How do you grip a surface that mixes grease with charge? This site on the ribosomal silencing factor RsfS, from Gammaproteobacteria, sets aromatic and aliphatic side chains among acidic and basic ones. A binder has to cover the oily parts without stranding a charge away from water.

The target: MNTLNFIIEKLDDLKAMDILHLDVRGKSPITDDMVICTGTSNRHVSSMAQKLIDECKKSGIETFGEEGKATADWVVVDFGQVIVHLMQQDSREMYQLEKLWA

The starting nanobody: EVQLQASGGGFVQPGGSLRLSCAASGSTSLPIYVGWFRQAPGKEREFVSAIFVAPGDLSYYADSVKGRFTISRDNSKNTVYLQMNSLRAEDTATYYCAPPNGGIYPGEDGYWGQGTQVTVSS

Predicted structure:
């Protein structure tokens, strides 16, 4: 199972909502794939981020960066070729990240 | 539409420092993503650094500049900065800042603006 599919499967296991994958190869210089999903609360977003990092580490997938966990309205996790955005609904609606690469 | 203006270039000796600025103009705030790119004569435009407007501001760097360049932002001034330290001759280029659409599609005129020239020579 490739890194992207592993990450999406784990997010689904963690009850992430509205999981969206954006293929940004050729559109973004910093990654190949972006995954955006929604959590129900600050605690859910923070918990998903930590558990995803832990599961990826167990599977040999290195984490290169993580931001936003203290407030957890929007957490970004950088796995290199995949960047994951875990957001509460209001942050997701405000920033509409998927439109930046449409 | 967001318009970004790069400035702050100049002439500097090897080992010196410069700080570039990328300012948003008009009635809009900085875009959620700002990338720095550079192009030396006869070479393709290359990625230098990027910052996401996110909790804690997530920053990225090309391997060639890691440890020497620092990207940051000041929301009160609608400006992104690129602090360039320990400059080398190979850093000589025209530097551009761009939002996502402008920074991803090389060869698209008008999205890159005029850029700012950085020249590193003894």
């Amino acid at each position: 199972m490739n890194t992207l599919n592993f990450i999406i499967e784990k997010l689904d296991d963690l009850k992430a909502m509205d999981i969206l994958h954006l293929d940004v190869r050729g559109k973004s210089p910093i990654t190949d794939d972006m995954v955006i999903c929604t959590g129900t609360s600050n605690r859910h977003v923070s918990s998903m981020a930590q558990k995803l990092i832990d599961e990826c580490k167990k599977s040999g997938i290195e984490t290169f960066g993580e931001e936003g966990k203290a407030t957890a309205d929007w957490v970004v996790v950088d796995f290199g070729q995949v960047i994951v955005h875990l957001m509460q609904q209001d942050s997701r609606e405000m920033y509409q990240l998927e439109k930046l690469w449409a | 539409e967001v318009q970004l203006q790069a400035s702050g270039g100049g002439f500097v000796q090897p080992g010196g420092s410069l700080r570039l600025s990328c300012a948003a103009s008009g009635s809009t705030s900085l875009p959620i993503y700002v990338g720095w790119f550079r192009q030396a004569p006869g070479k393709e435009r290359e990625f230098v650094s990027a910052i996401f407007v996110a909790p804690g501001d997530l920053s990225y760097y090309a391997d060639s500049v890691k440890g020497r360049f620092t990207i940051s932002r000041d929301n009160s001034k609608n400006t992104v900065y690129l602090q360039m330290n320990s400059l080398r001759a190979e850093d000589t280029a025209t530097y551009y800042c761009a939002p996502p659409n402008g920074g991803i599609y090389p060869g698209e005129d008008g999205y890159w603006g005029q850029g700012t020239q950085v020249t590193v020579s003894s």

All structures and binding effects here are computed predictions, not measurements. Residues are numbered sequentially along each chain, without an antibody scheme. Each round edits the parent, the best design so far, beginning with a nanobody that has no reliable modelled pose.

## Round 1: I32T, A54R, P106Y

These edits, one per CDR loop, are predicted to diminish binding. They add polar groups and bulk, but neither design docks convincingly, so contacts offer no explanation.

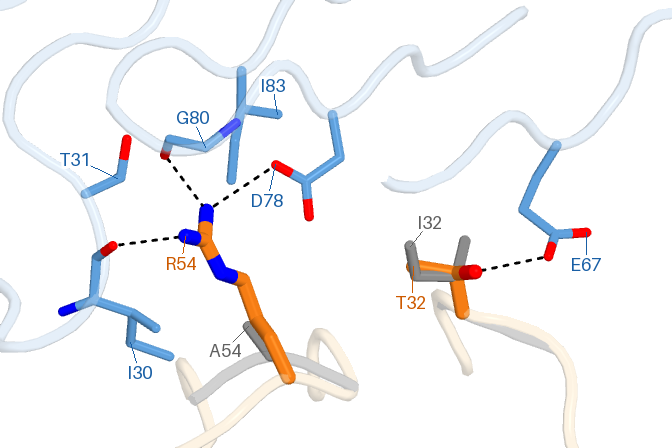
I32T and A54R near target I30, E67 and D78, with the old binder overlaid on the new pose, old side chains gray, new ones orange and target residues blue. Here and below, any dashes link polar atoms that lie close in one sampled model; some don't hold up in repeat predictions, and the text doesn't count them.

## Round 2: I32V, Y33H, P55A

Shrinking two CDR1 side chains and replacing a CDR2 proline also diminishes predicted binding. No trustworthy pose emerges, and the starting design stays.

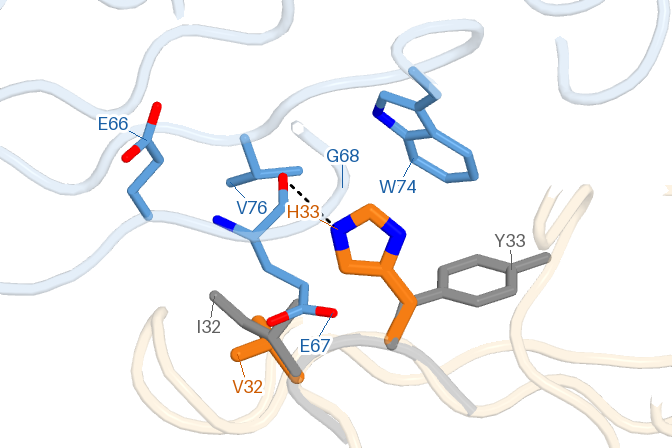
Y33H and I32V near target E67, W74 and V76, with the old binder overlaid on the new pose.

## Round 3: A54V, L58R, N101Q

This trio is expected to diminish binding. CDR2 gains a branched side chain and a charge, and a CDR3 amide lengthens, but the pose remains uncertain.

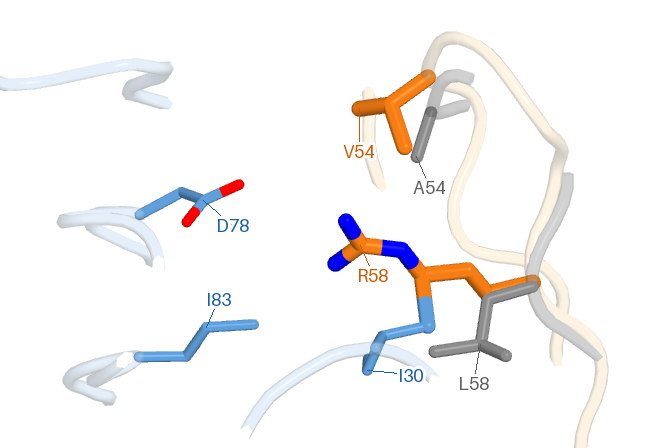
L58R and A54V near target I30, D78 and I83, with the old binder overlaid on the new pose.

## Round 4: Y33E, P55M, N101V

Predicted binding diminishes with these edits, which swap an aromatic for an acid and add two greasy side chains. Again, there is no dependable interface to interpret.

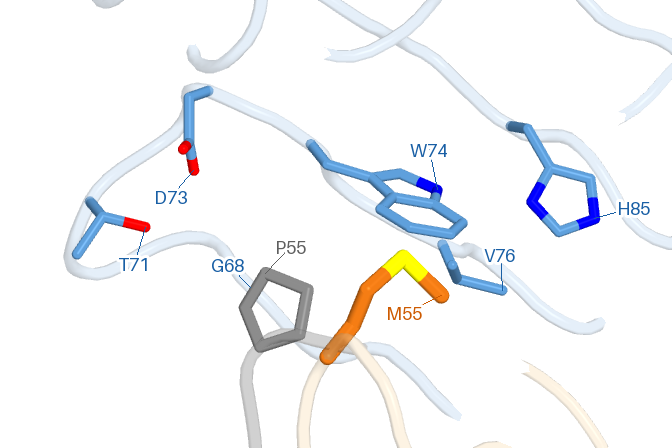
P55M near target G68, W74 and V76.

## Round 5: A54R, D57P, P106Y

This combination is predicted to boost binding greatly, and becomes the parent. A clear pose appears: in CDR2, R54 lies against target W74 and Y95, while P57 grazes target E67. Y106 in CDR3 makes no lasting contact.

A54R and P106Y also featured in round 1, which hints that D57P matters. It may relieve repulsion from target E67 or stiffen the loop, though it is never tested alone.

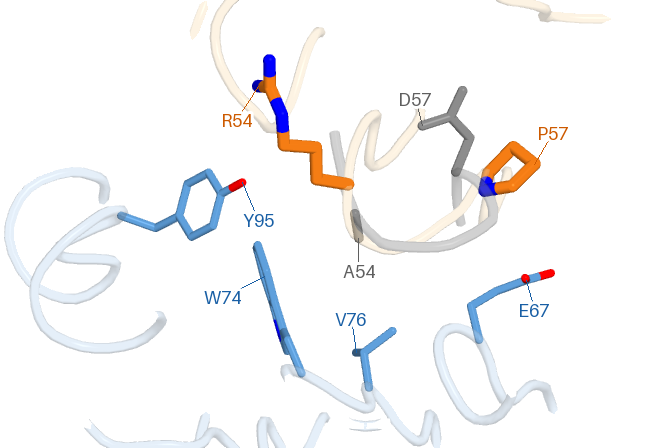
A54R and D57P with target E67, W74, V76 and Y95.

## Round 6: Y33M, L58D, P100Y

These edits sharply diminish predicted binding, and the pose dissolves. In the parent, binder Y33 rests on target I30 and W101, binder L58 on target G65, E67 and V76, and binder P100 on target L100 and W101. With all three contacts disturbed, blame cannot be assigned.

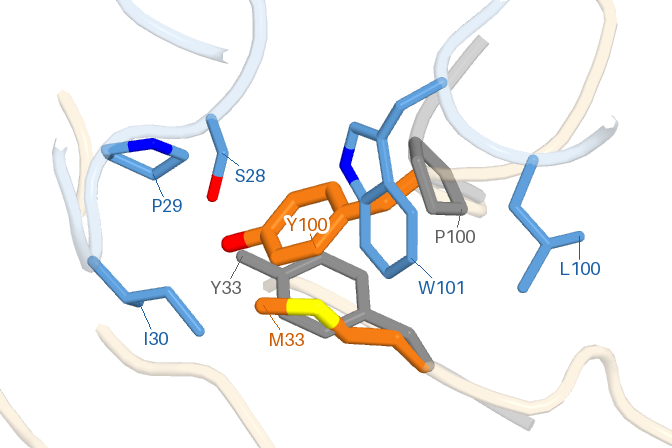
P100Y and Y33M overlaid on the parent's pose, near target I30, L100 and W101.

## Round 7: Y33M, P55Y, I104R

A large drop in predicted binding follows, with no reliable pose. Binder Y33 again loses its ring, while I104 had no steady contact to lose. Binder P55 had nestled against target E67, G68, W74 and V76, where tyrosine may be too bulky.

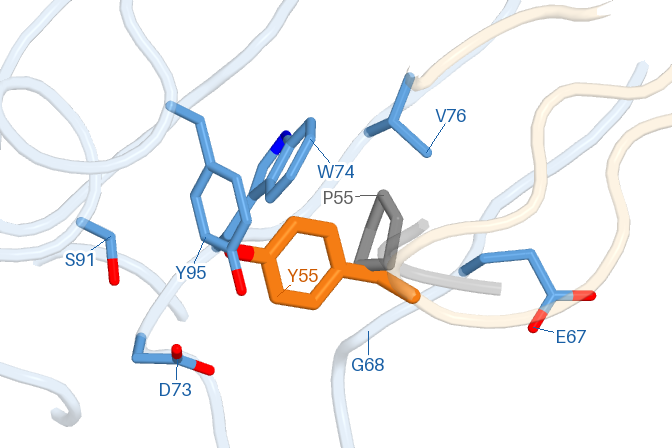
P55Y overlaid on the parent's pose, near target E67, G68, W74 and V76.

## Round 8: R54P, I104F, Y105N

Together these are predicted to diminish binding severely. The docking becomes uncertain once the binder gives up R54, which covered target W74 and Y95, and Y105, which leaned on target K27. Proline could also distort CDR2.

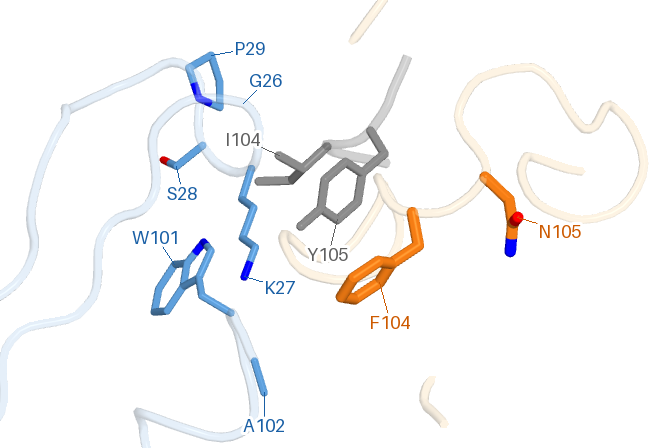
I104F and Y105N overlaid on the parent's pose, near target K27, P29 and W101.

## Round 9: I32V, P57T, L58F

Modelled binding diminishes steeply with this set, and the pose is lost. Binder I32 had touched target W74, Y95, L97 and L100. Trimming it, loosening the backbone at binder position 57 or crowding target V76 with phenylalanine could each contribute.

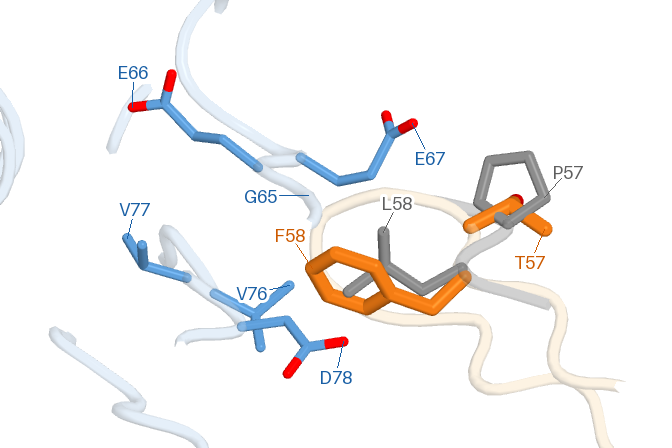
L58F and P57T overlaid on the parent's pose, near target G65, E67 and V76.

## Round 10: L58N

This single edit is predicted to diminish binding greatly. Replacing the leucine that covers target G65, E67 and V76 with a similarly sized polar group is enough to unsettle the pose. Designs carrying aspartate or phenylalanine here also fell, so both greasiness and shape may matter.

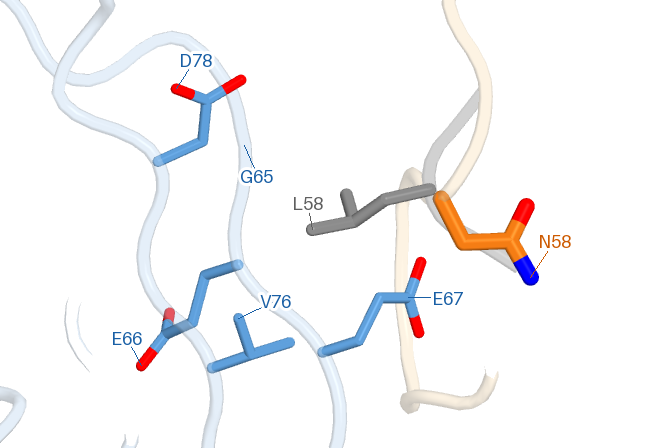
L58N overlaid on the parent's pose, near target G65, E67 and V76.

## Round 11: R54G

Removing this side chain diminishes predicted binding, though the pose survives. Glycine only brushes target W74 and loses Y95, while binder F52 shifts from target I30 to W74. Arginine's long chain and flat tip probably help by covering the two aromatic rings.

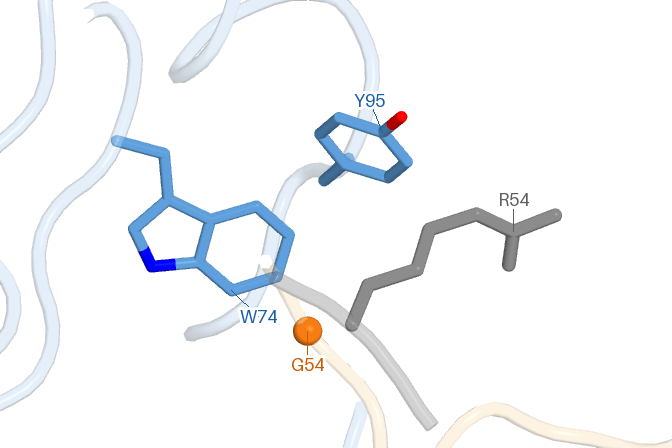
R54G with target W74 and Y95.

## Round 12: F52M, P100K, Y105F

The three are expected to diminish binding, so the round 5 parent stays. In CDR2, methionine keeps target H85 and picks up V76, but loses I30 and I83. Binder K100 holds target W101 without L100, and binder F105 moves from target K27 to P29. Binder I32 also slips off target L97. Thinner hydrophobic coverage is a plausible cause.

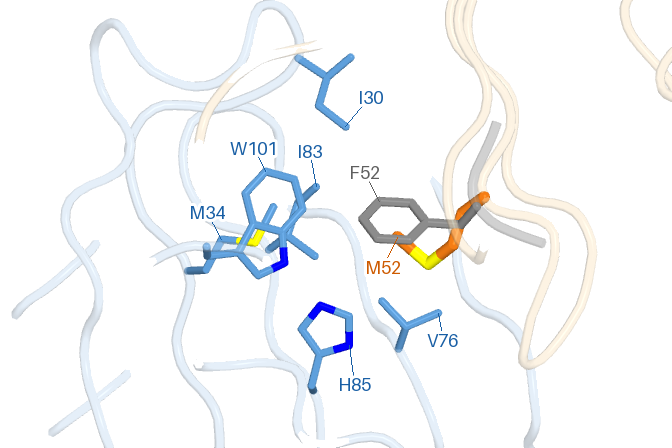
F52M with target I30, V76, I83 and H85.

## Round 13: L30Q, I32T, E108D

These edits are predicted to boost binding and are carried forward. In CDR1, T32 keeps target W74 and Y95 but releases L97 and L100, and binder R54 gains a hydrogen bond to target Y95. Binder positions 30 and 108 make no steady contact before or after. The new bond may help, but no single edit can claim it.

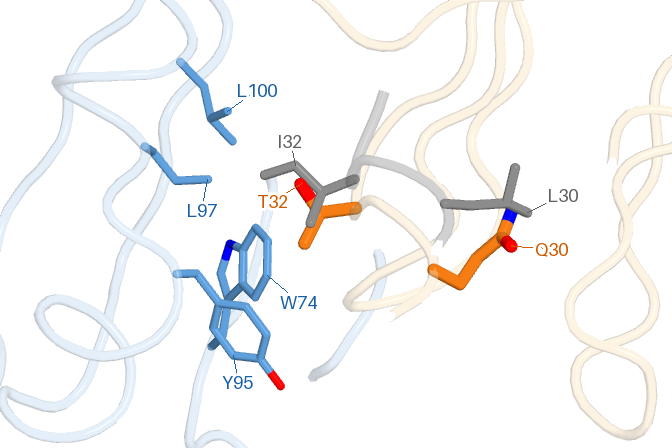
I32T and L30Q with target W74, Y95, L97 and L100.

## Round 14: T32A, P100E, G102R

Predicted binding diminishes markedly with these substitutions. Binder A32 still meets target W74 and Y95, and binder R102 hydrogen-bonds to the backbone of target K99, which glycine only skimmed. But binder E100 gives up proline's contact with target W101 and just grazes L100, while binder F52 loses target I83. An acid probably suits this greasy patch poorly.

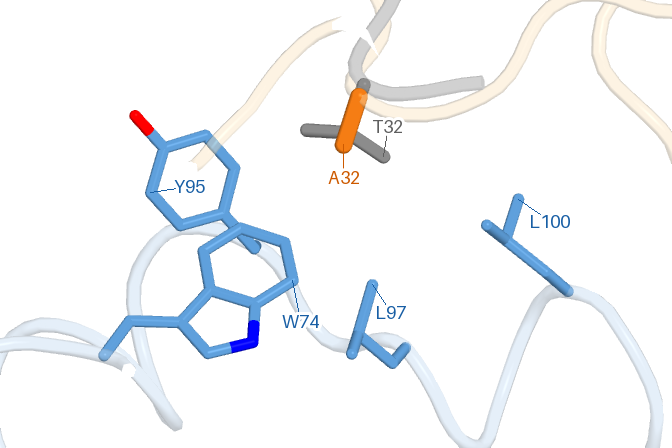
T32A with target W74, Y95, L97 and L100.

## Round 15: P31N

On its own, this CDR1 edit boosts predicted binding, and it joins the parent. Neither side chain touches the target steadily, but neighboring binder Q30 now hydrogen-bonds to the backbone of target M94. Removing proline may free the loop to reach it.

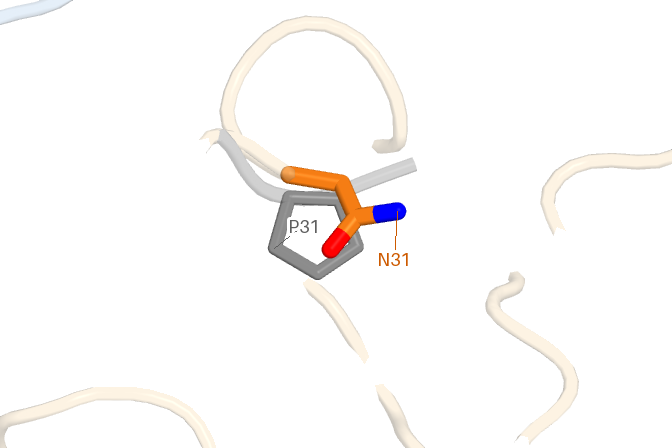
P31N, with no target residue close enough to be drawn.

## Round 16: N101P, G107D, G110D

These CDR3 edits are predicted to boost binding and are kept. Binder N101 only brushed target K99 and L100, whereas proline settles against target K27, S28 and W101. The aspartates, like the glycines they replace, make no stable contact. Proline's packing is the visible gain, though its effect is not isolated.

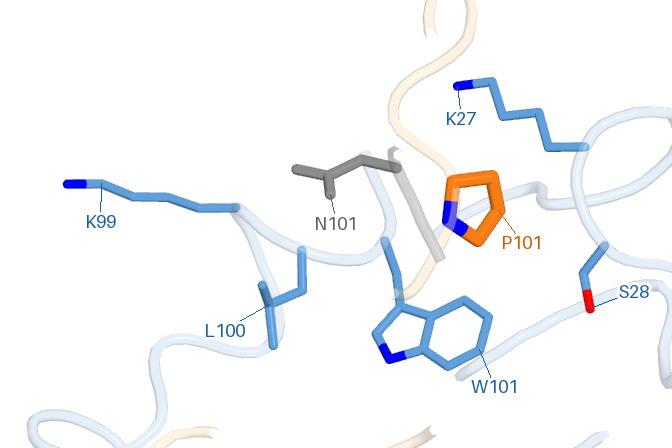
N101P with target K27, S28, K99, L100 and W101.

## What this target wants

The round 16 design is the best overall, with a confidently modelled interface and far stronger predicted binding than the start.

Its sequence: EVQLQASGGGFVQPGGSLRLSCAASGSTSQNTYVGWFRQAPGKEREFVSAIFVRPGPLSYYADSVKGRFTISRDNSKNTVYLQMNSLRAEDTATYYCAPPPGGIYYDDDDYWGQGTQVTVSS

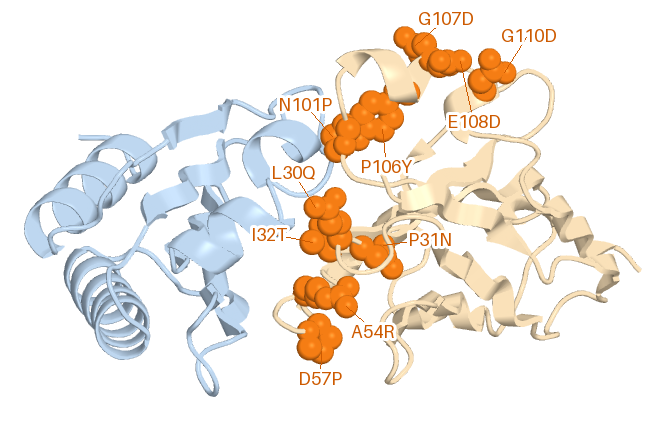
The final complex, with the target pale blue, the binder pale orange and side chains changed from the start as orange spheres.

The predictions favor a largely hydrophobic grip. On the target's strands, CDR2 supplies leucine at 58 against V76, and compact prolines at 55 and 57 against W74 and E67, respectively. Binder R54 and the small T32 share target W74 and Y95, where the evidence supports a long side chain at 54.

Binder aromatics Y33 and F52 cover target I30 and W101, joined at I30 by framework F47 and Y60. CDR3 prolines 100 and 101 also meet target W101. Hydrogen bonds complete the interface, from binder Y60 to target D78 and from binder Q30 to the backbone of target M94, the latter apparently helped by asparagine at binder position 31.

The clearest things to avoid are a polar replacement for binder L58, a glycine at 54 and a return to proline at 31. More tentatively, since these edits came in groups, the predictions disfavor removing the binder's rings at 33 and 52, adding bulk at 55 or placing a charge at 100.